# Nanobody substitutions against a Paenibacillus PqqD family protein

The target was a PqqD family protein from an unclassified Paenibacillus, possibly a single domain of it.

Target sequence: MKNKINKHLIVYEEDEEIILLNLVDNKFFALDFISSIFWKQINLEKENKEIVDYISKQFEVTKEQVQKDLEIFLRDLKKSGVIITE

Starting nanobody (VHH): QVQLVESGGGLVQAGGSLRLSCAASRRTFRAIVMAWFRQAPGKEREFVAKIYRAYGVTTYGDSVKGRFTISRDNAEYLVYLQMDSLKPEDTAVYYCAASNDFIALEEPEDYDYWGQGTQVTVSS

Computed backbone of the complex, before any changes:
């Protein structure tokens, strides 16, 4: 299942940090270095398996661990209204 | 039950060093992120440092960057805060915290588990 990014976001990127502003509720939050990498992979419209493979190789972390972390990351984005499930 | 216990606080002279420890239960040590916060008298809790369980990633508050180092000992279920080049403004109660969330972990509200705190006092 692909998650759909809320089209009412403003995205600011500066160095190792990404700031997301949700225009619907005017809330923002910051993504640190590792969260920003997860975010960038999601924005490339990749399937979850492809994201897991990329991050697993880049950081030398097992695919099983990355899969669990990606699921939690996506859950957090849904809770904040950044992504929606259709 | 108590899931996080800080130790290692004390009195130290400015320019000195101190290492704080946070002992975690096995379950709590599996949290995605563990962190240190501090609270000076009359101030709100301030983010100090965090470490992700995986990825080799640490993040520091601006006021401590370059002077403090967070690390973890997985065999002993410990997280450390090595504090070097201490200043009087580092005086605070230091708290260990843990979260099972992944994003935006620099606010106290982002953390599920907290220790009781350990006092660090830096004299001039």

The target site was largely helical. It combined hydrophobic residues (F29, I34, F38, F59, V61, I72, F73) with the acidic D32, D69 and D76, and the nanobody approached mainly through CDR2 and CDR3. Numbering is sequential along each chain, not an antibody scheme.

All structures were modelled, and every verdict on binding is a prediction from the modelled interface, not a measurement. Each mutant was compared with the parent sequence, meaning the best design up to that point.

## 1. Y55→L, V57→I, F102→H

Together, Y55→L and V57→I in CDR2 and F102→H in CDR3 were predicted to be severely damaging. The mutant could not be placed reliably on the target. In the parent, Y55, V57 and F102 all packed against target I34, so one hydrophobic patch had been altered from three sides.

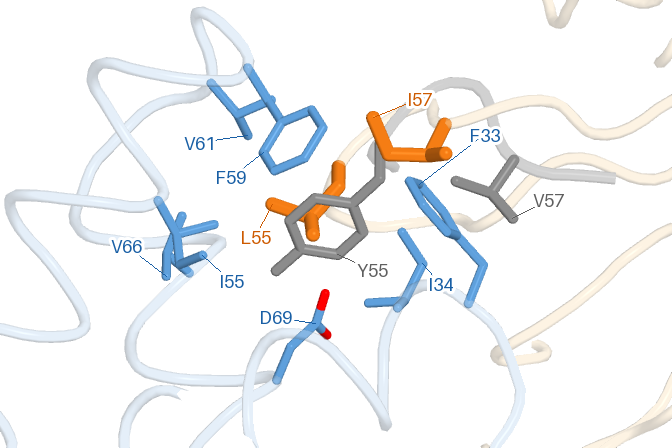
Y55→L and V57→I near target F33, I34, F59 and D69, with old side chains gray, new ones orange and target residues blue. In every panel, a dashed line is a polar contact in that particular model; the discussion ignores those that don't recur across predictions.

## 2. Y55→L

With Y55→L alone, the modelled interaction got much weaker, leaving no dependable pose. The tyrosine had lain against target I34, F38, F59 and V61 and hydrogen-bonded to D69. Leucine is hydrophobic too, but offers neither a ring nor a hydroxyl.

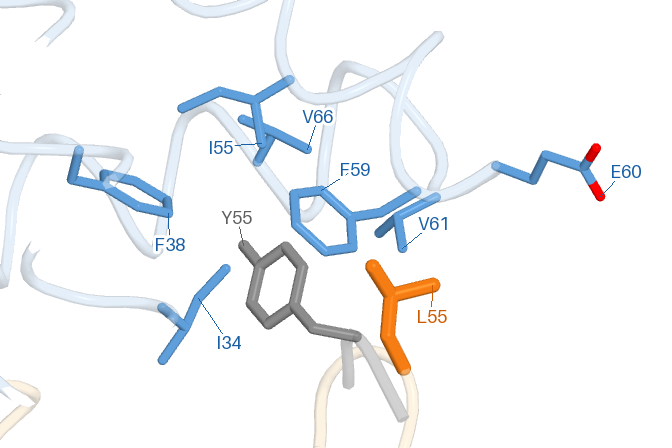
Y55→L overlaid on the parent pose, near target I34, F38, F59 and V61.

## 3. Y52→R

The CDR2 substitution Y52→R was predicted to boost binding. Tyrosine had hydrogen-bonded to target D32 and packed against D32 and I34. Arginine kept the I34 contact, formed a salt bridge with D32 and added a hydrogen bond to S35. Its long, positively charged side chain apparently suited this acidic spot, and R52 entered the parent sequence.

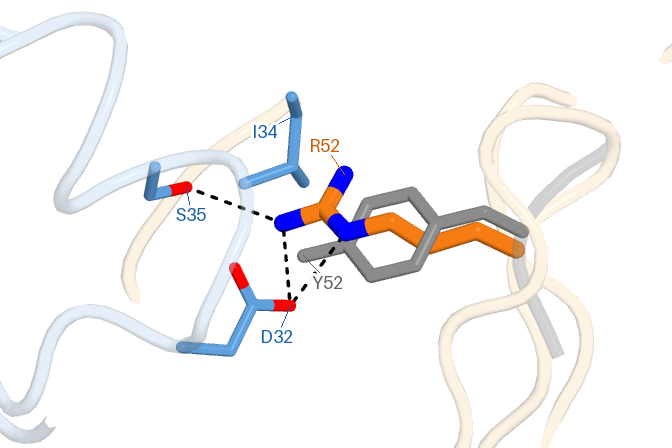
Y52→R beside target D32, I34 and S35.

## 4. R52→K, Y55→R, F102→S

Combining R52→K, Y55→R and F102→S sharply reduced predicted binding, and no credible complex emerged. Lysine kept the charge that had paired with target D32, but both aromatic rings against target I34 were gone, so lysine itself could not be judged.

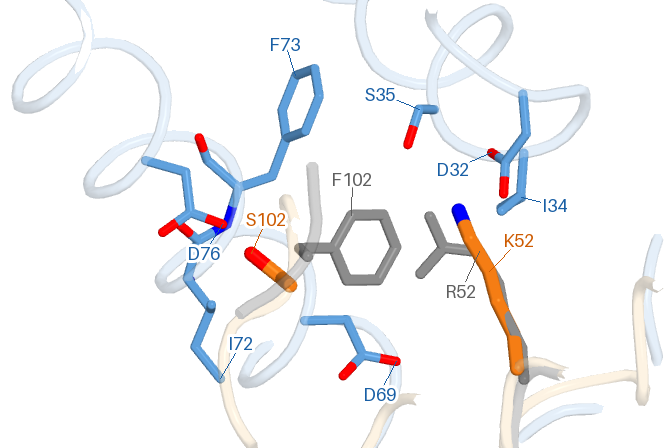
R52→K and F102→S overlaid on the parent pose, near target D32, I34, S35 and F73.

## 5. K50→N, I103→N, A104→F

K50→N in CDR2, with I103→N and A104→F in CDR3, was predicted to destabilize the complex greatly. The binding mode became uncertain. The mutant removed the charge that paired with target D32, put an amide where isoleucine had met target L31 and F73, and added bulk beside target F29. Any of these could have contributed.

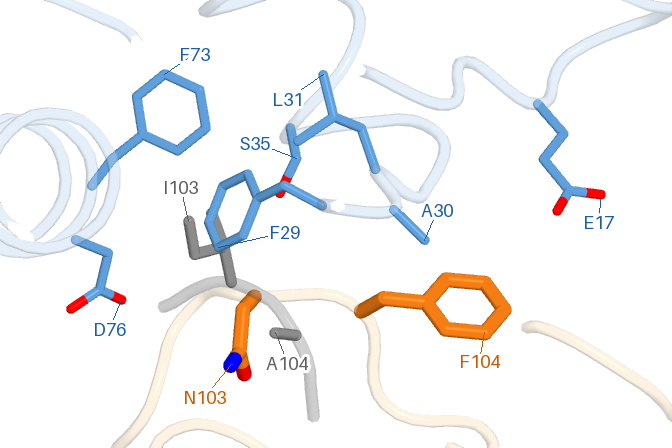
I103→N and A104→F near target F29, L31, F73 and D76.

## 6. A54→V

For A54→V in CDR2, the modelled interaction got stronger. Alanine had only grazed target V61, whereas valine packed against both V61 and Q65. The two extra methyl groups probably filled spare room, and V54 was carried forward.

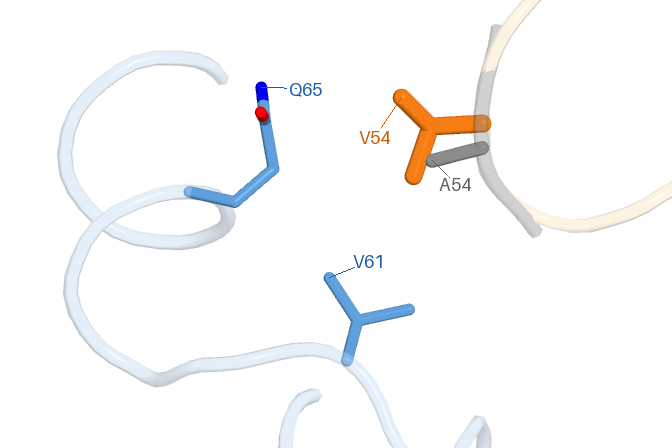
A54→V beside target V61 and Q65.

## 7. I103→R

I103→R was predicted to diminish binding drastically, with no trustworthy pose. Isoleucine had nestled against target L31, F73, D76 and L77, its backbone hydrogen-bonded to D76. Despite that nearby acid, a long, charged side chain seemed a poor fit for this mostly hydrophobic recess.

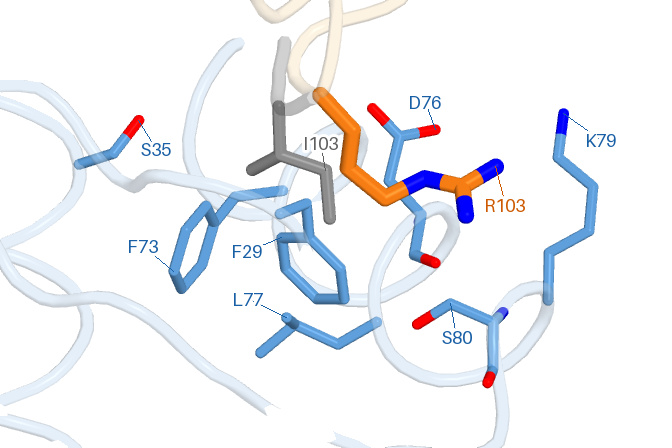
I103→R overlaid on the parent pose, near target F29, F73, D76 and L77.

## 8. Y55→W, F102→D, I103→T

The set Y55→W, F102→D and I103→T was predicted to be highly damaging, and its placement was unresolved. Aspartate replaced a ring that had packed against target F38 and F73, bringing negative charge near target D69 and D76. That was a plausible cause, but it could not be separated from the other two changes.

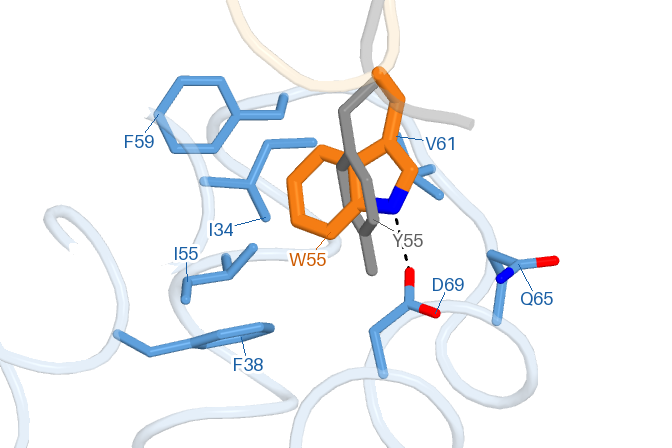
Y55→W near target I34, F38, F59 and D69.

## 9. Y55→F

Predicted binding fell steeply with Y55→F, and the model settled on no reliable arrangement. Phenylalanine retained the ring and lacked only the hydroxyl, which suggested that the hydrogen bond to target D69 was central to tyrosine's role.

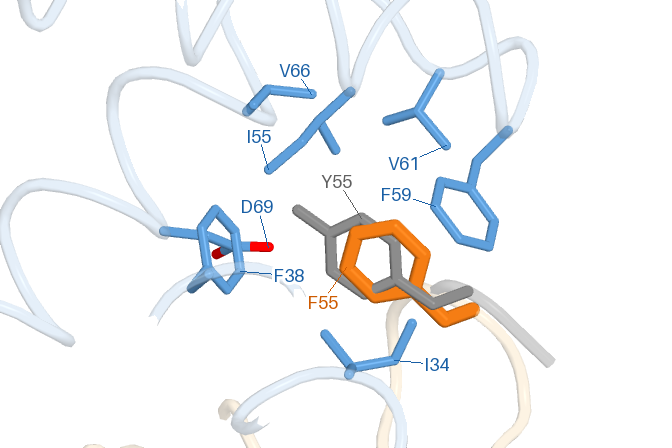
Y55→F near target I34, F59, V61 and D69.

## 10. Y55→M

Y55→M made the modelled interaction far weaker, without a convincing pose. Flexible methionine can adapt to hydrophobic surfaces like target I34, F59 and V61. Like leucine and phenylalanine, however, it cannot donate a side-chain hydrogen bond to target D69.

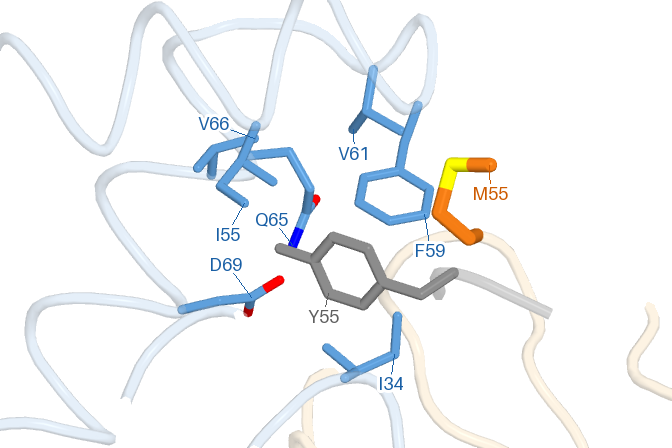
Y55→M near target I34, F59, V61 and D69.

## 11. I103→P

I103→P was predicted to destabilize the complex severely, leaving the nanobody's position in doubt. Proline lacks a backbone NH and restricts loop shape, so it may have disrupted both the backbone hydrogen bond to target D76 and the packing against target F73 and L77.

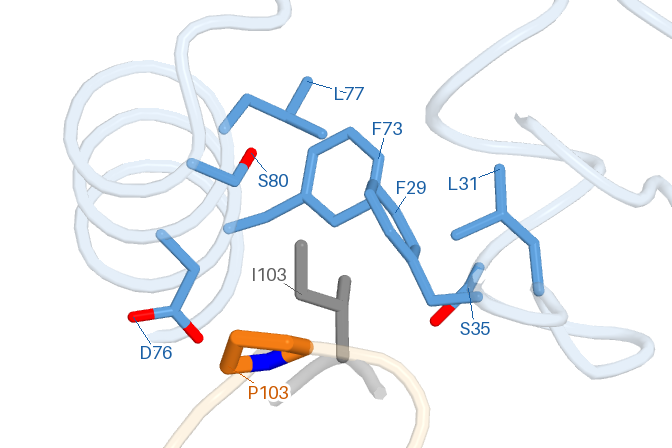
I103→P overlaid on the parent pose, near target F73, D76 and L77.

## 12. D101→R, I103→T, L105→G

Three CDR3 substitutions, D101→R, I103→T and L105→G, were jointly predicted to be advantageous. D101 had sat close to the like charge of target D76, which arginine merely brushed. T103 kept the backbone hydrogen bond to D76 and added another, still packing on target F73 while exchanging L31 and L77 for F29. Position 105 had no lasting contact before or after.

Nearby, nanobody F102 gained target I72 and nanobody A104 lost target F29. Reduced repulsion and the extra hydrogen bond may both have helped, though neither was isolated. All three substitutions joined the parent sequence.

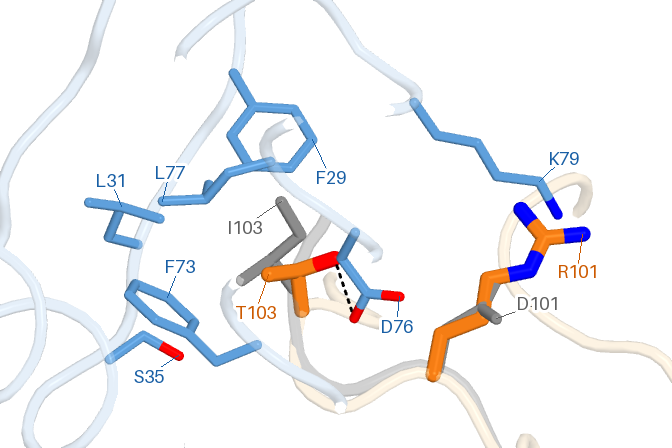
D101→R and I103→T near target F29, F73, D76 and K79.

## 13. T58→K, T103→I, E106→I

With T58→K in CDR2 and T103→I and E106→I in CDR3, predicted binding was essentially unchanged. Isoleucine gave up the extra hydrogen bond to target D76 but regained target L77, perhaps an even trade. Positions 58 and 106 made no stable contact, while nanobody V57 picked up target D32. The parent was retained.

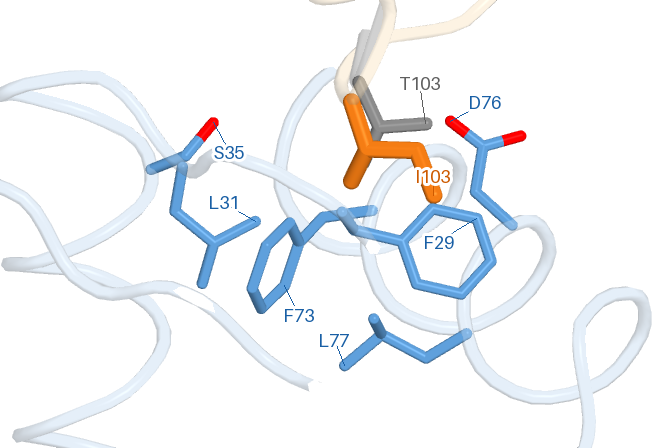
T103→I near target F29, F73, D76 and L77.

## 14. N100→D, T103→I, P108→E

N100→D, T103→I and P108→E, all in CDR3, were predicted to be tolerated, with no gain to carry forward. D100 skimmed target I72 and R75, position 108 stayed out of steady contact, and nanobody Y55 gained target F38. I103 lost target F29 and the extra bond to D76 but kept the backbone bond, again suggesting that threonine was not essential.

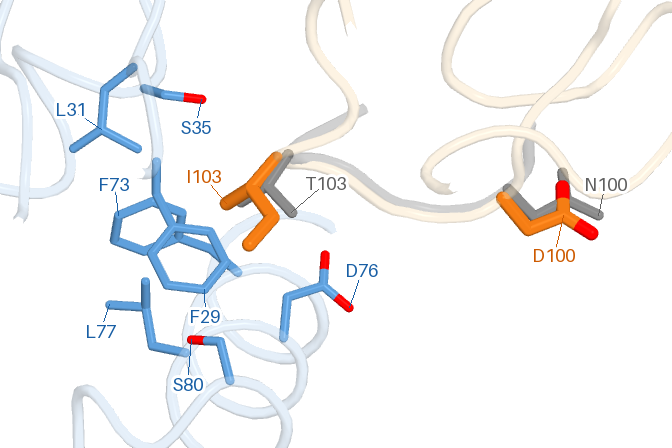
N100→D and T103→I, with target F29, F73 and D76.

## 15. V33→T

V33→T in CDR1 was predicted to diminish binding. Neither side chain touched the target consistently. Elsewhere, nanobody T103 lost its extra hydrogen bond to target D76 and nanobody V57 gained target F33. An indirect effect on the loops was possible, but the contacts did not establish a cause.

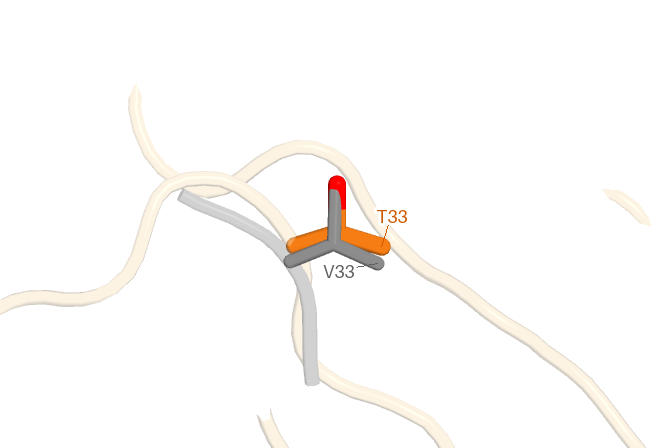
V33→T, with no target residue close enough to draw.

## 16. N100→D

On its own, N100→D left predicted binding about the same and was not adopted. Both side chains made only glancing contact with target I72, so the added charge probably had little to act on.

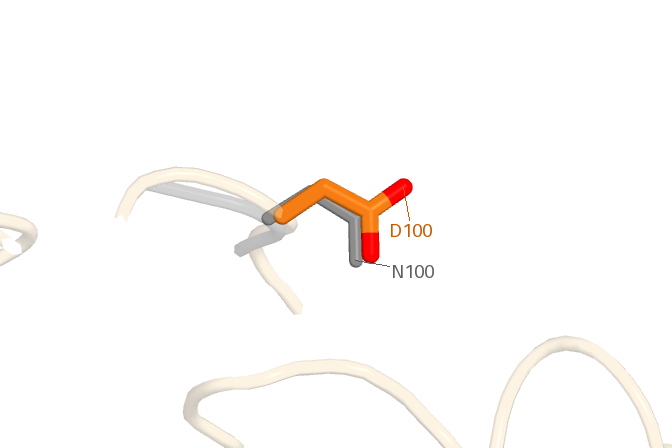
N100→D, with no target residue near enough to show.

## 17. R52→D, Y55→G, T103→Y

After R52→D, Y55→G and T103→Y, the modelled interaction was much weaker, and no pose was well supported. The mutant set an acid opposite target D32, removed the side chain that bonded to target D69 and added bulk beside target F73. Each was a plausible liability.

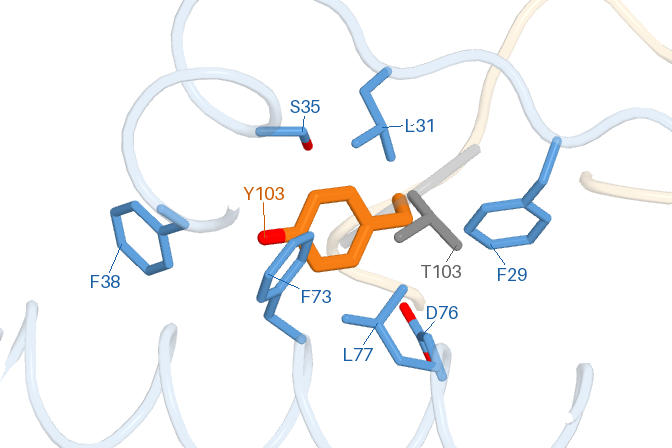
T103→Y overlaid on the parent pose, near target F29, F73, D76 and L77.

## 18. G56→K

G56→K in CDR2 was predicted to be neutral, and the parent stood. Although it neighbored nanobody Y55, neither glycine nor lysine engaged the target steadily, so the new charge apparently found no partner.

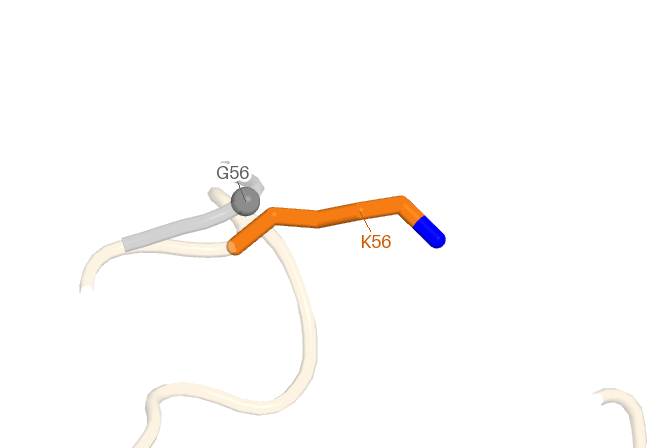
G56→K, with no target residue within drawing range.

## 19. F102→L

F102→L greatly reduced predicted binding, and the complex could not be modelled with confidence. Phenylalanine had packed against target I34, S35, F38, D69, I72 and F73, with a backbone hydrogen bond to D76. Leucine's smaller, branched side chain probably could not fill that space as the flat ring had.

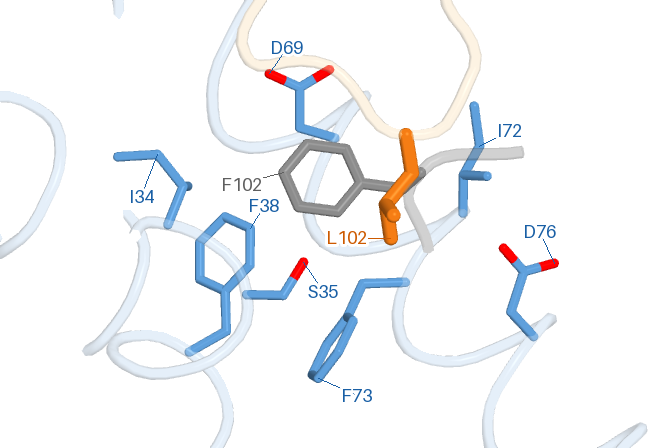
F102→L among target I34, F38, I72 and F73.

## The best design

Mutant 12 was the best overall, carrying Y52→R, A54→V, D101→R, I103→T and L105→G. Its interface was modelled confidently, and its predicted binding was far better than that of the starting nanobody.

Final sequence: QVQLVESGGGLVQAGGSLRLSCAASRRTFRAIVMAWFRQAPGKEREFVAKIRRVYGVTTYGDSVKGRFTISRDNAEYLVYLQMDSLKPEDTAVYYCAASNRFTAGEEPEDYDYWGQGTQVTVSS

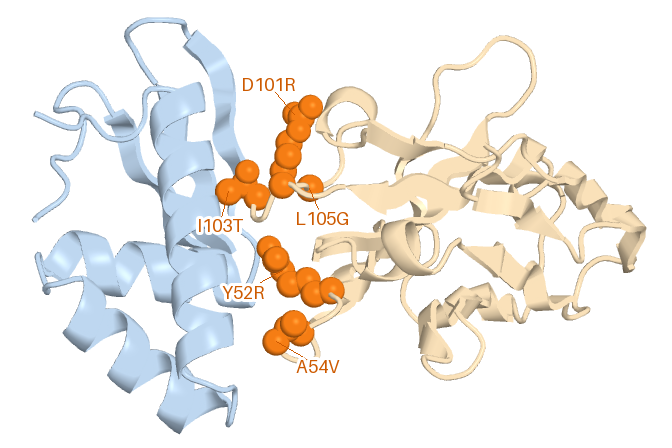
The final complex, with the target pale blue, the nanobody pale orange and side chains that differ from the start as orange spheres.

## What the predictions favor for this target

The predictions favored two aromatic anchors on the nanobody: tyrosine at 55, packing on target I34, F59 and V61 and hydrogen-bonding to D69, and phenylalanine at 102, set among target I34, F38, I72 and F73. Even conservative replacements were predicted to be very costly.

Around these, the models preferred arginine at 52, which joined nanobody K50 in pairing with target D32, and valine at 54 against target V61 and Q65. Position 103 suited a compact, β-branched residue, threonine or isoleucine, packing on target F73 with its backbone bonded to D76.

The predictions argued against losing either anchor, placing arginine or proline at 103, or replacing nanobody V33 with threonine. Keeping acidic side chains away from target D32 and D76 also looked sensible, although that evidence came only from combined substitutions. Adding charge at the peripheral nanobody positions 56 and 100 brought no predicted benefit.